# Side-chain substitutions in a minibinder against a Devosia hemerythrin domain

The surface covered by the binder was a mostly helical face, edged by a loop, on a hemerythrin domain-containing protein from an unclassified Devosia. Everything said here about binding, from structures to rankings, derives from computational prediction rather than measurement.

Target sequence: MAKPSPPMGALHAAYQEMLAICDGLEALADALPGRVDAALCHRLIEGLEPSLKTLQTAEAARLFPLLLISDPDAVERRQKAQRADTAAAAEVSDALRALMRGEPRPSADALGYLLRAFFDSMRRHVATESEWLRLLALDPERIAN

Starting binder, 63 residues: SKLEKKLEKVKKKFERHLEGYEKFKAEGLVTPGTEERYEDLKEAFEKRIKKLKEQIAEEKKRQ

Predicted starting complex, target first:
Amino acid sequence: MAKPSPPMGALHAAYQEMLAICDGLEALADALPGRVDAALCHRLIEGLEPSLKTLQTAEAARLFPLLLISDPDAVERRQKAQRADTAAAAEVSDALRALMRGEPRPSADALGYLLRAFFDSMRRHVATESEWLRLLALDPERIAN
Amino acid sequence: SKLEKKLEKVKKKFERHLEGYEKFKAEGLVTPGTEERYEDLKEAFEKRIKKLKEQIAEEKKRQ
Repeated sequence: MAKPSPPMGALHAAYQEMLAICDGLEALADALPGRVDAALCHRLIEGLEPSLKTLQTAEAARLFPLLLISDPDAVERRQKAQRADTAAAAEVSDALRALMRGEPRPSADALGYLLRAFFDSMRRHVATESEWLRLLALDPERIAN
Repeated sequence: SKLEKKLEKVKKKFERHLEGYEKFKAEGLVTPGTEERYEDLKEAFEKRIKKLKEQIAEEKKRQ
């Protein structure tokens, strides 16, 4: 009989929150060029940048110490990626605000590209980190098996 | 088949992504960061399509 997995840390919770944001962005992108759910769009505008900050804080607290042991240069690459992600999230948030204000740019096609580029990138980001953490599962108190 | 329908959906999403990027570029919105993200996502779509085609070919060998 298997014992229940240990509780997930703040990093796992941040992954799940970001994946939920990505699901919302995908629903928005799939609705284009039609009318989008205004309540969803407002939620995404308010939630995207704080959720990313929560994820990046959890990465710095939980992931980066492990990376420093195995590959210190990887921490620098991750920090650069974090800054790029922050800029991308701001672009998405600005585009969603423009949509809600009825602005002509970005067009529905351009907005769809922006949304898909962001959520697919973030999903791959979460999957890559999750896989790396699984490979480090030689330390069970830190990682669910 | 189910896999063939999934492949068609992914191909349509890929085509829409490529078309959307051309509009994004035409609207003057591209930055070095968005160009890199475009290339990464393009590669991800190509990889996913290749994998689905391999799975379909494997499924047909069993039939």

On the target, the loop comprised Arg105, Pro106 and Ser107. It led into a helix presenting residues from Asp109 to Arg124, with Ala84, Asp85, Ala88 and Glu91 on a helical stretch alongside. Each design was made from the incumbent, the best design up to that point, and compared with it. All substitutions were in the binder.

## The binder's two helices

The first design carried Arg16→Trp in helix 1. The starting binder could not be placed reliably on the target, so Arg16 had no assignable contacts. The design ranked lower. Its placement was also uncertain, leaving no structural explanation.

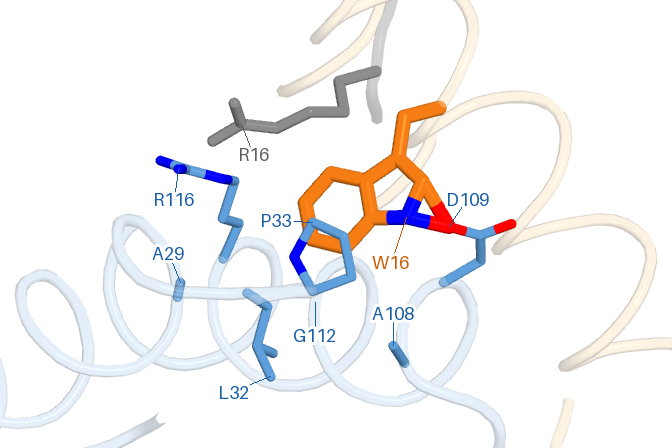
Arg16→Trp with target residues including Asp109, Gly112 and Arg116, showing the old side chain in gray, the new one in orange and the target's residues in blue. Each close-up shows one of several predicted models, with close polar atoms joined by dashes; only those that persist from model to model count as bonds in the text.

Tyr21→Leu/Asp40→Gln altered one residue in each helix, again without known partners. This was a poorer predicted binder than the start. No dependable binding mode emerged, and the effects of the two substitutions could not be separated.

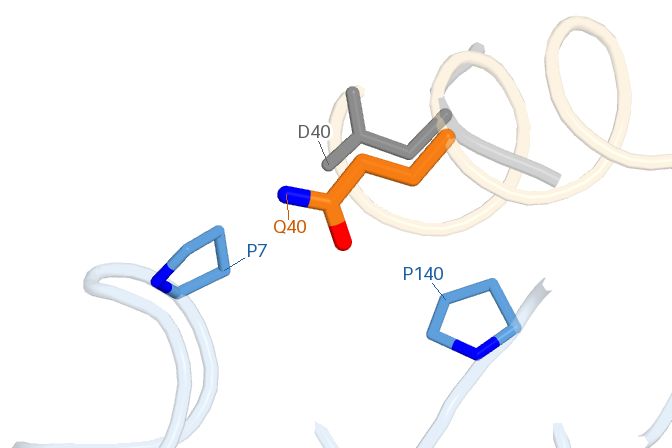
Asp40→Gln with target Pro7 and Pro140, the old binder superimposed on the new pose.

Lys13→Arg/Asp40→Leu kept a positive charge in helix 1 and removed a negative one from helix 2 of the same unplaced binder. The design ranked higher and became the incumbent. It could now be positioned on the target, yet neither Arg13 nor Leu40 made a persistent contact, so direct interactions did not explain the gain.

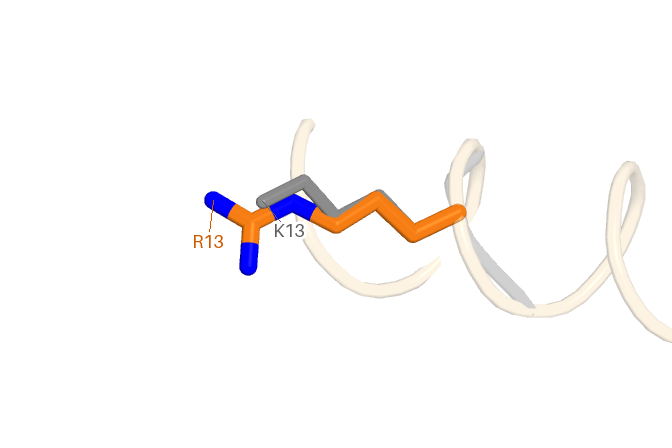
Lys13→Arg, the old binder superimposed on the new pose, with no target residue near enough to draw.

## The loop and the surface around Tyr113

Glu27→Ile replaced a helix 1 residue that hydrogen-bonded to target Ser107, including its backbone. The result was a much poorer predicted binder. The model no longer settled on a pose, plausibly because a hydrocarbon side chain could not satisfy the loop's polar groups.

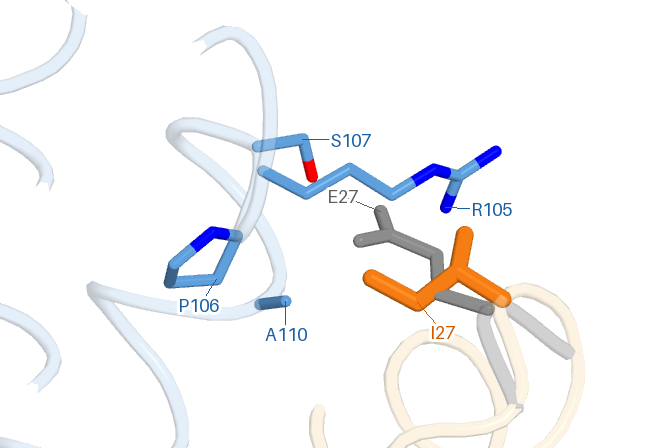
Glu27→Ile superimposed on the earlier design's pose, with target Arg105, Pro106, Ser107 and Ala110.

Phe24→Met changed the ring that lay against target Ala110, Tyr113 and Leu114. This design ranked far below the incumbent, and its position on the target became uncertain. Methionine is hydrophobic too, so the patch probably favored the broad, rigid shape of phenylalanine over a narrow, flexible chain.

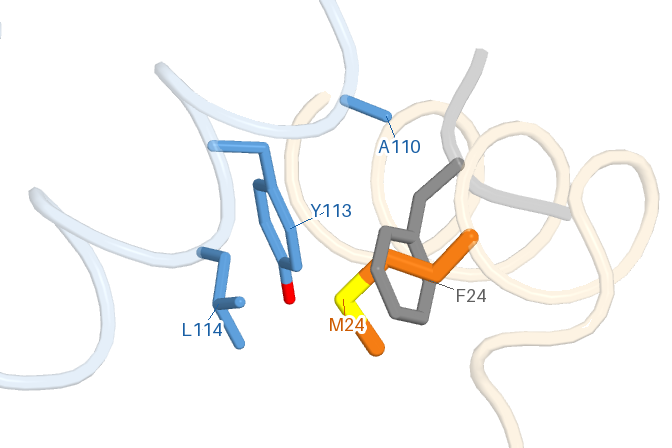
Phe24→Met with target Ala110, Tyr113 and Leu114.

Tyr21→Phe removed the hydroxyl from a ring resting on target Tyr113. It gave a better predicted binder and was carried forward. Phe21 preserved that contact, while binder Leu41 gained one with target Asp120. The hydroxyl was evidently dispensable, and losing it may have let the helices seat more closely.

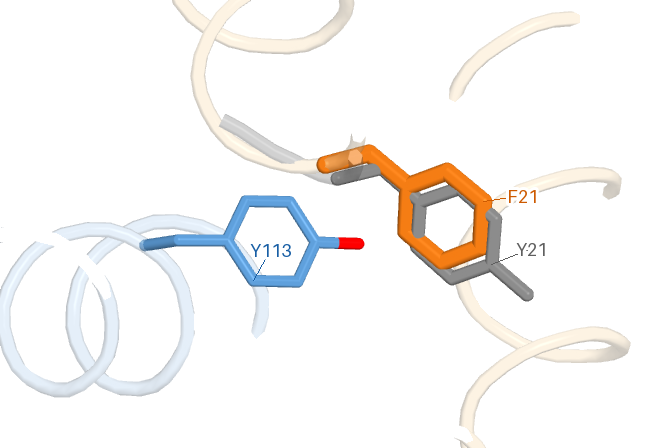
Tyr21→Phe with target Tyr113.

Gly20→Phe put a large ring where the binder had only grazed target Tyr113. The design ranked much lower and lacked a reliable pose. Glycine has no side chain and lets a helix approach its partner closely, so the ring probably demanded space that was not available.

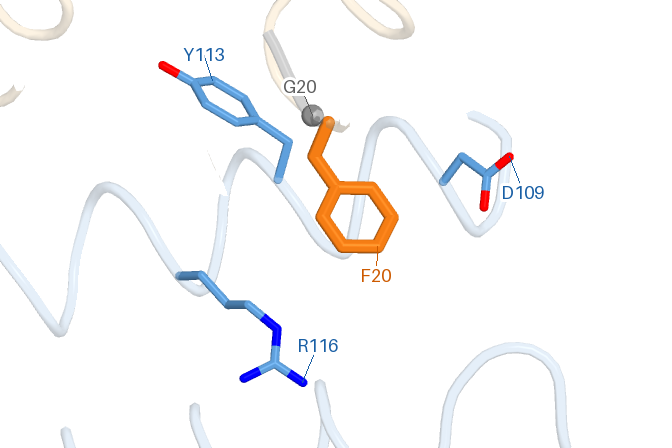
Gly20→Phe superimposed on the earlier design's pose, with target Asp109, Tyr113 and Arg116.

## The surface around Ser121 and Arg124

Arg48→Asp reversed the charge of a helix 2 residue that had no lasting contact with the target. This was a far better predicted binder, and it took over as incumbent. Asp48 formed a salt bridge with target Arg124, and binder Leu41 gained contact with target Ser121. Exchanging a potentially repulsive charge for a complementary one was the likely cause, and the gain came even though binder Arg13 now lay near the like-charged Arg124.

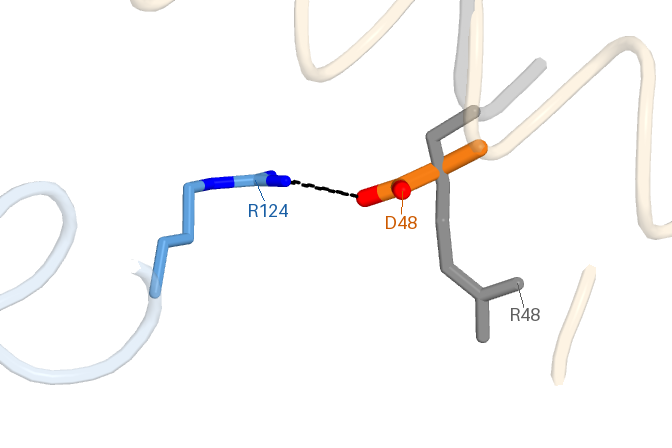
Arg48→Asp with target Arg124.

Phe45→Ala truncated a helix 2 residue that only brushed target Asp120 and Arg124. The design ranked far lower, with no trustworthy placement. Such marginal contacts hardly accounted for the loss. The ring may instead have supported the packing between the binder's own helices.

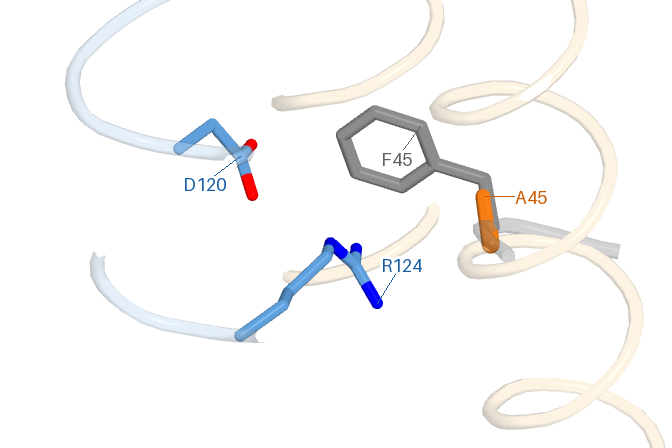
Phe45→Ala superimposed on the earlier design's pose, with target Asp120 and Arg124.

Glu27→Leu/Asp48→Tyr altered both the hydrogen-bond partner of target Ser107 and the salt-bridge partner of target Arg124. Together they made a much poorer predicted binder, whose pose was unresolved. Leucine's side chain cannot hydrogen-bond and tyrosine lacks a negative charge, so either substitution, or both, could have been responsible.

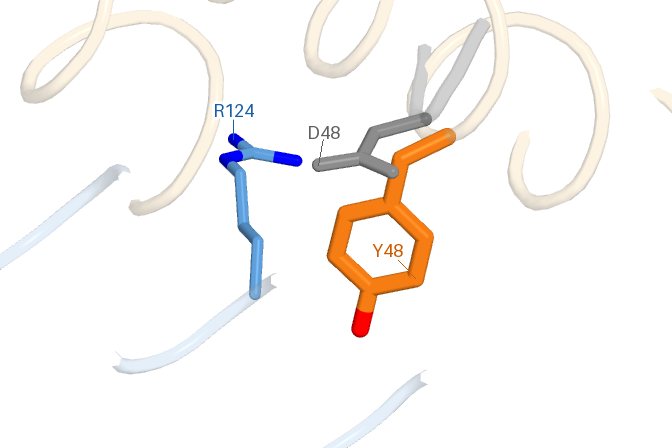
Asp48→Tyr superimposed on the earlier design's pose, with target Arg124.

In Gly20→Ile/Leu41→His, the glycine had lightly touched target Tyr113, and the leucine had sat against target Ala117, Asp120 and Ser121. The pair ranked well below the incumbent, by a large margin, and could not be placed with confidence. Crowding at position 20 would fit the earlier phenylalanine result, although a polar ring at position 41 might also have fitted badly.

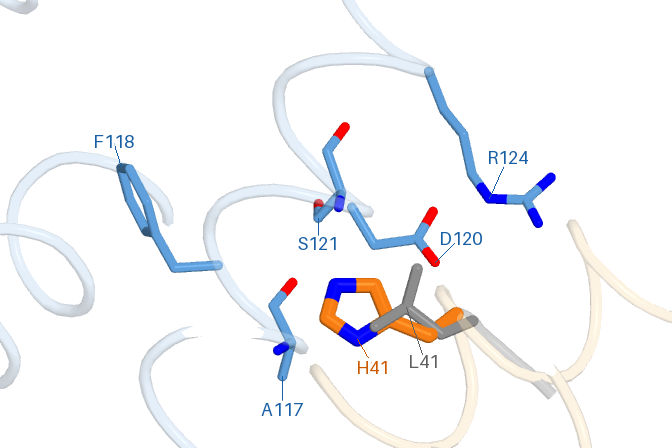
Leu41→His superimposed on the earlier design's pose, with target Ala117, Asp120 and Ser121 among the residues drawn.

Arg13→Lys/Leu41→Val restored the original lysine and shortened the leucine. Arg13 had formed a salt bridge with target Asp120 while lying close to target Arg124, and Leu41 had contacted target Ala117, Asp120 and Ser121. The design ranked higher and replaced the incumbent. Lys13 had no consistent partner, Val41 retained the Ser121 contact, and binder Tyr38 came to rest on target Tyr113. Relief of repulsion from Arg124 or a closer fit with the smaller valine could have helped, but neither substitution was tested alone.

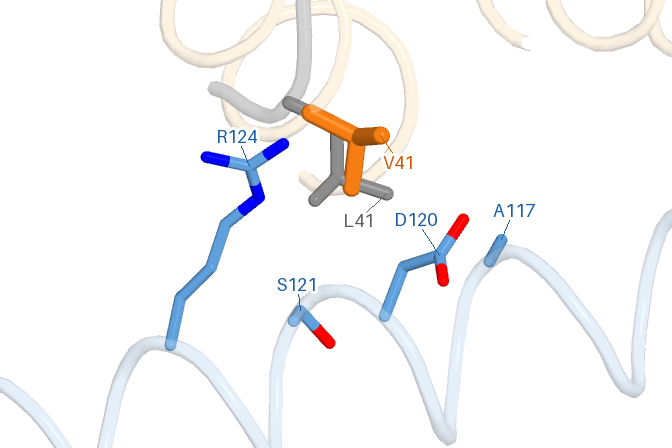
Leu41→Val with target Ala117, Asp120, Ser121 and Arg124.

## The loop and the flanking charged residues

Glu27→Lys reversed the charge at the loop. In the incumbent, Glu27 hydrogen-bonded to target Ser107, including its backbone, and used its own backbone to bond to target Arg105. The lysine design was a far poorer predicted binder and had no well-defined pose. Lysine's side chain cannot accept hydrogen bonds, and its charge may also have been unfavorable near Arg105.

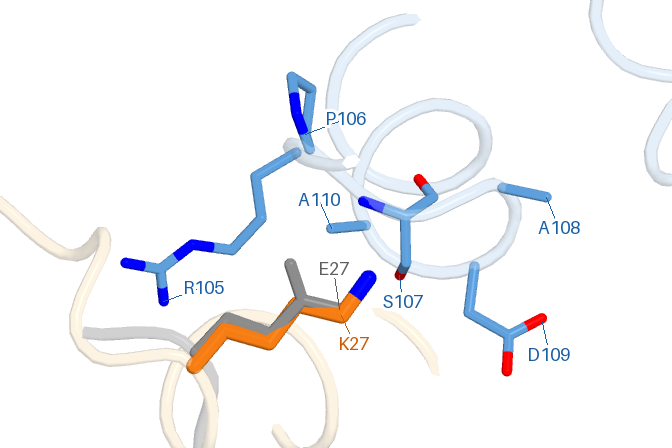
Glu27→Lys superimposed on the earlier design's pose, with target residues Arg105 through Ala110.

Arg16→Phe/Glu27→Gln combined an amide at that loop-binding position with the replacement of an arginine that packed against target Arg116 despite their shared charge. The design ranked much lower, and its binding mode was uncertain. Removing an apparent repulsion had brought no net benefit, but this design alone could not show which substitution was costly.

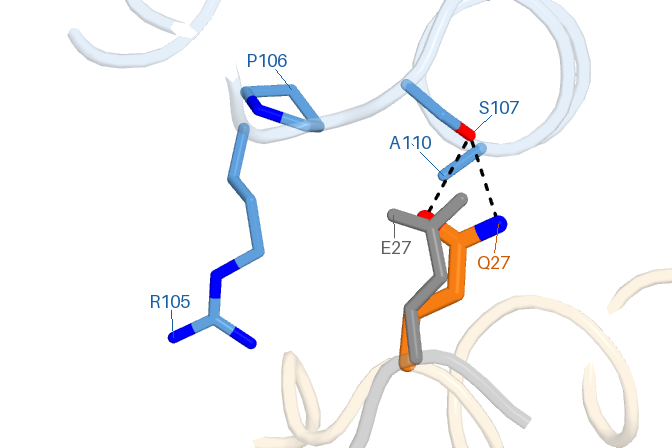
Glu27→Gln with target Arg105, Pro106, Ser107 and Ala110.

Glu27→Asp/Arg37→Lys conserved both charges. Glu27 had bonded to the loop, while Arg37, in helix 2, had formed a salt bridge with target Asp85, lain against target Ala117 and hydrogen-bonded to target Ser121. The outcome was a much poorer predicted binder that could not be reliably positioned. Aspartate may have been too short to reach Ser107, or lysine unable to reproduce the multidirectional bonding of arginine's guanidinium group. In either case, matching charge was not enough.

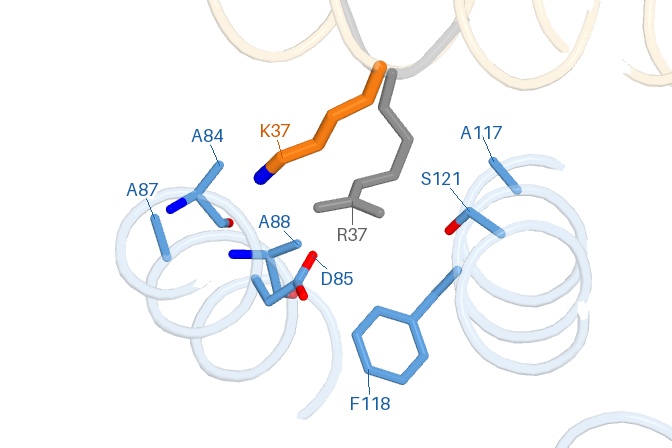
Arg37→Lys superimposed on the earlier design's pose, with target Asp85, Ala117 and Ser121 among the residues drawn.

Glu27→Gln was then made alone, at the residue bonded to target Arg105 and Ser107. It ranked about level with the incumbent, which was retained. Gln27 kept the same hydrogen bonds and added packing against target Ser107 and Ala110, while the backbone of binder Gly28 also bonded to Arg105. Length and hydrogen-bonding capacity therefore seemed to matter more here than negative charge. The result also implicated Arg16→Phe, alone or in combination with the glutamine, in the earlier paired loss.

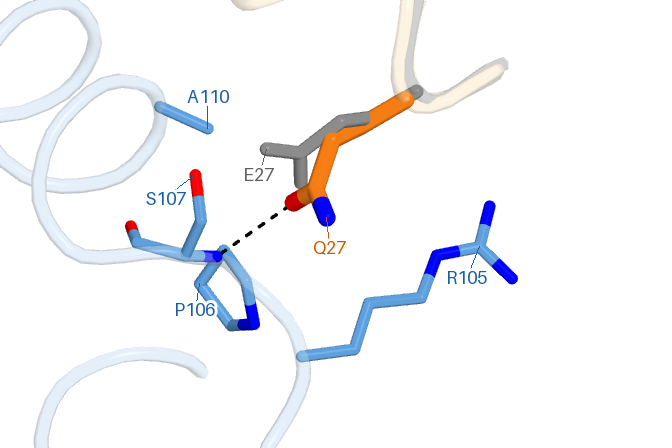
The single substitution Glu27→Gln with target Arg105, Pro106, Ser107 and Ala110.

## What the target favored

The best design overall was the incumbent produced by Arg13→Lys/Leu41→Val. With position 13 back to lysine, it differed from the start by Tyr21→Phe/Asp40→Leu/Leu41→Val/Arg48→Asp. It ranked far higher than the starting binder, and its interface was predicted with confidence.

Final binder: SKLEKKLEKVKKKFERHLEGFEKFKAEGLVTPGTEERYELVKEAFEKDIKKLKEQIAEEKKRQ

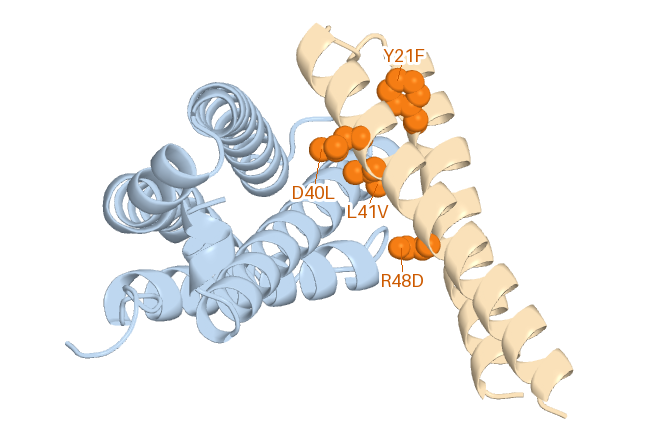
The whole final complex, with the target in pale blue, the binder in pale orange and the side chains that differ from the start as orange spheres.

The predictions favored an aromatic center with polar anchors around it. Binder His17, Phe21, Phe24 and Tyr38 gathered on target Tyr113, with Phe24 also covering Ala110 and Leu114. Phenylalanine was preferred to tyrosine at position 21 and to methionine at position 24, and neighboring position 20 was best left as glycine.

At the target's loop, the predictions favored glutamate or glutamine at binder position 27, able to reach and hydrogen-bond to Ser107. Toward the other end of the site, they favored aspartate at position 48, opposite target Arg124, on which binder Ala44 also rested. Binder Arg37 linked target Asp85 and Ser121, and a compact hydrophobic Val41 sat against Ser121, although neither preference was isolated. Binder Lys23 paired with target Asp109 but was never varied.

The changes to avoid, according to the predictions, were bulk at position 20, hydrophobic or positive side chains at position 27, a positive charge at position 48, aromatic replacements for Arg16, and truncation of Phe45 despite its marginal contact with the target.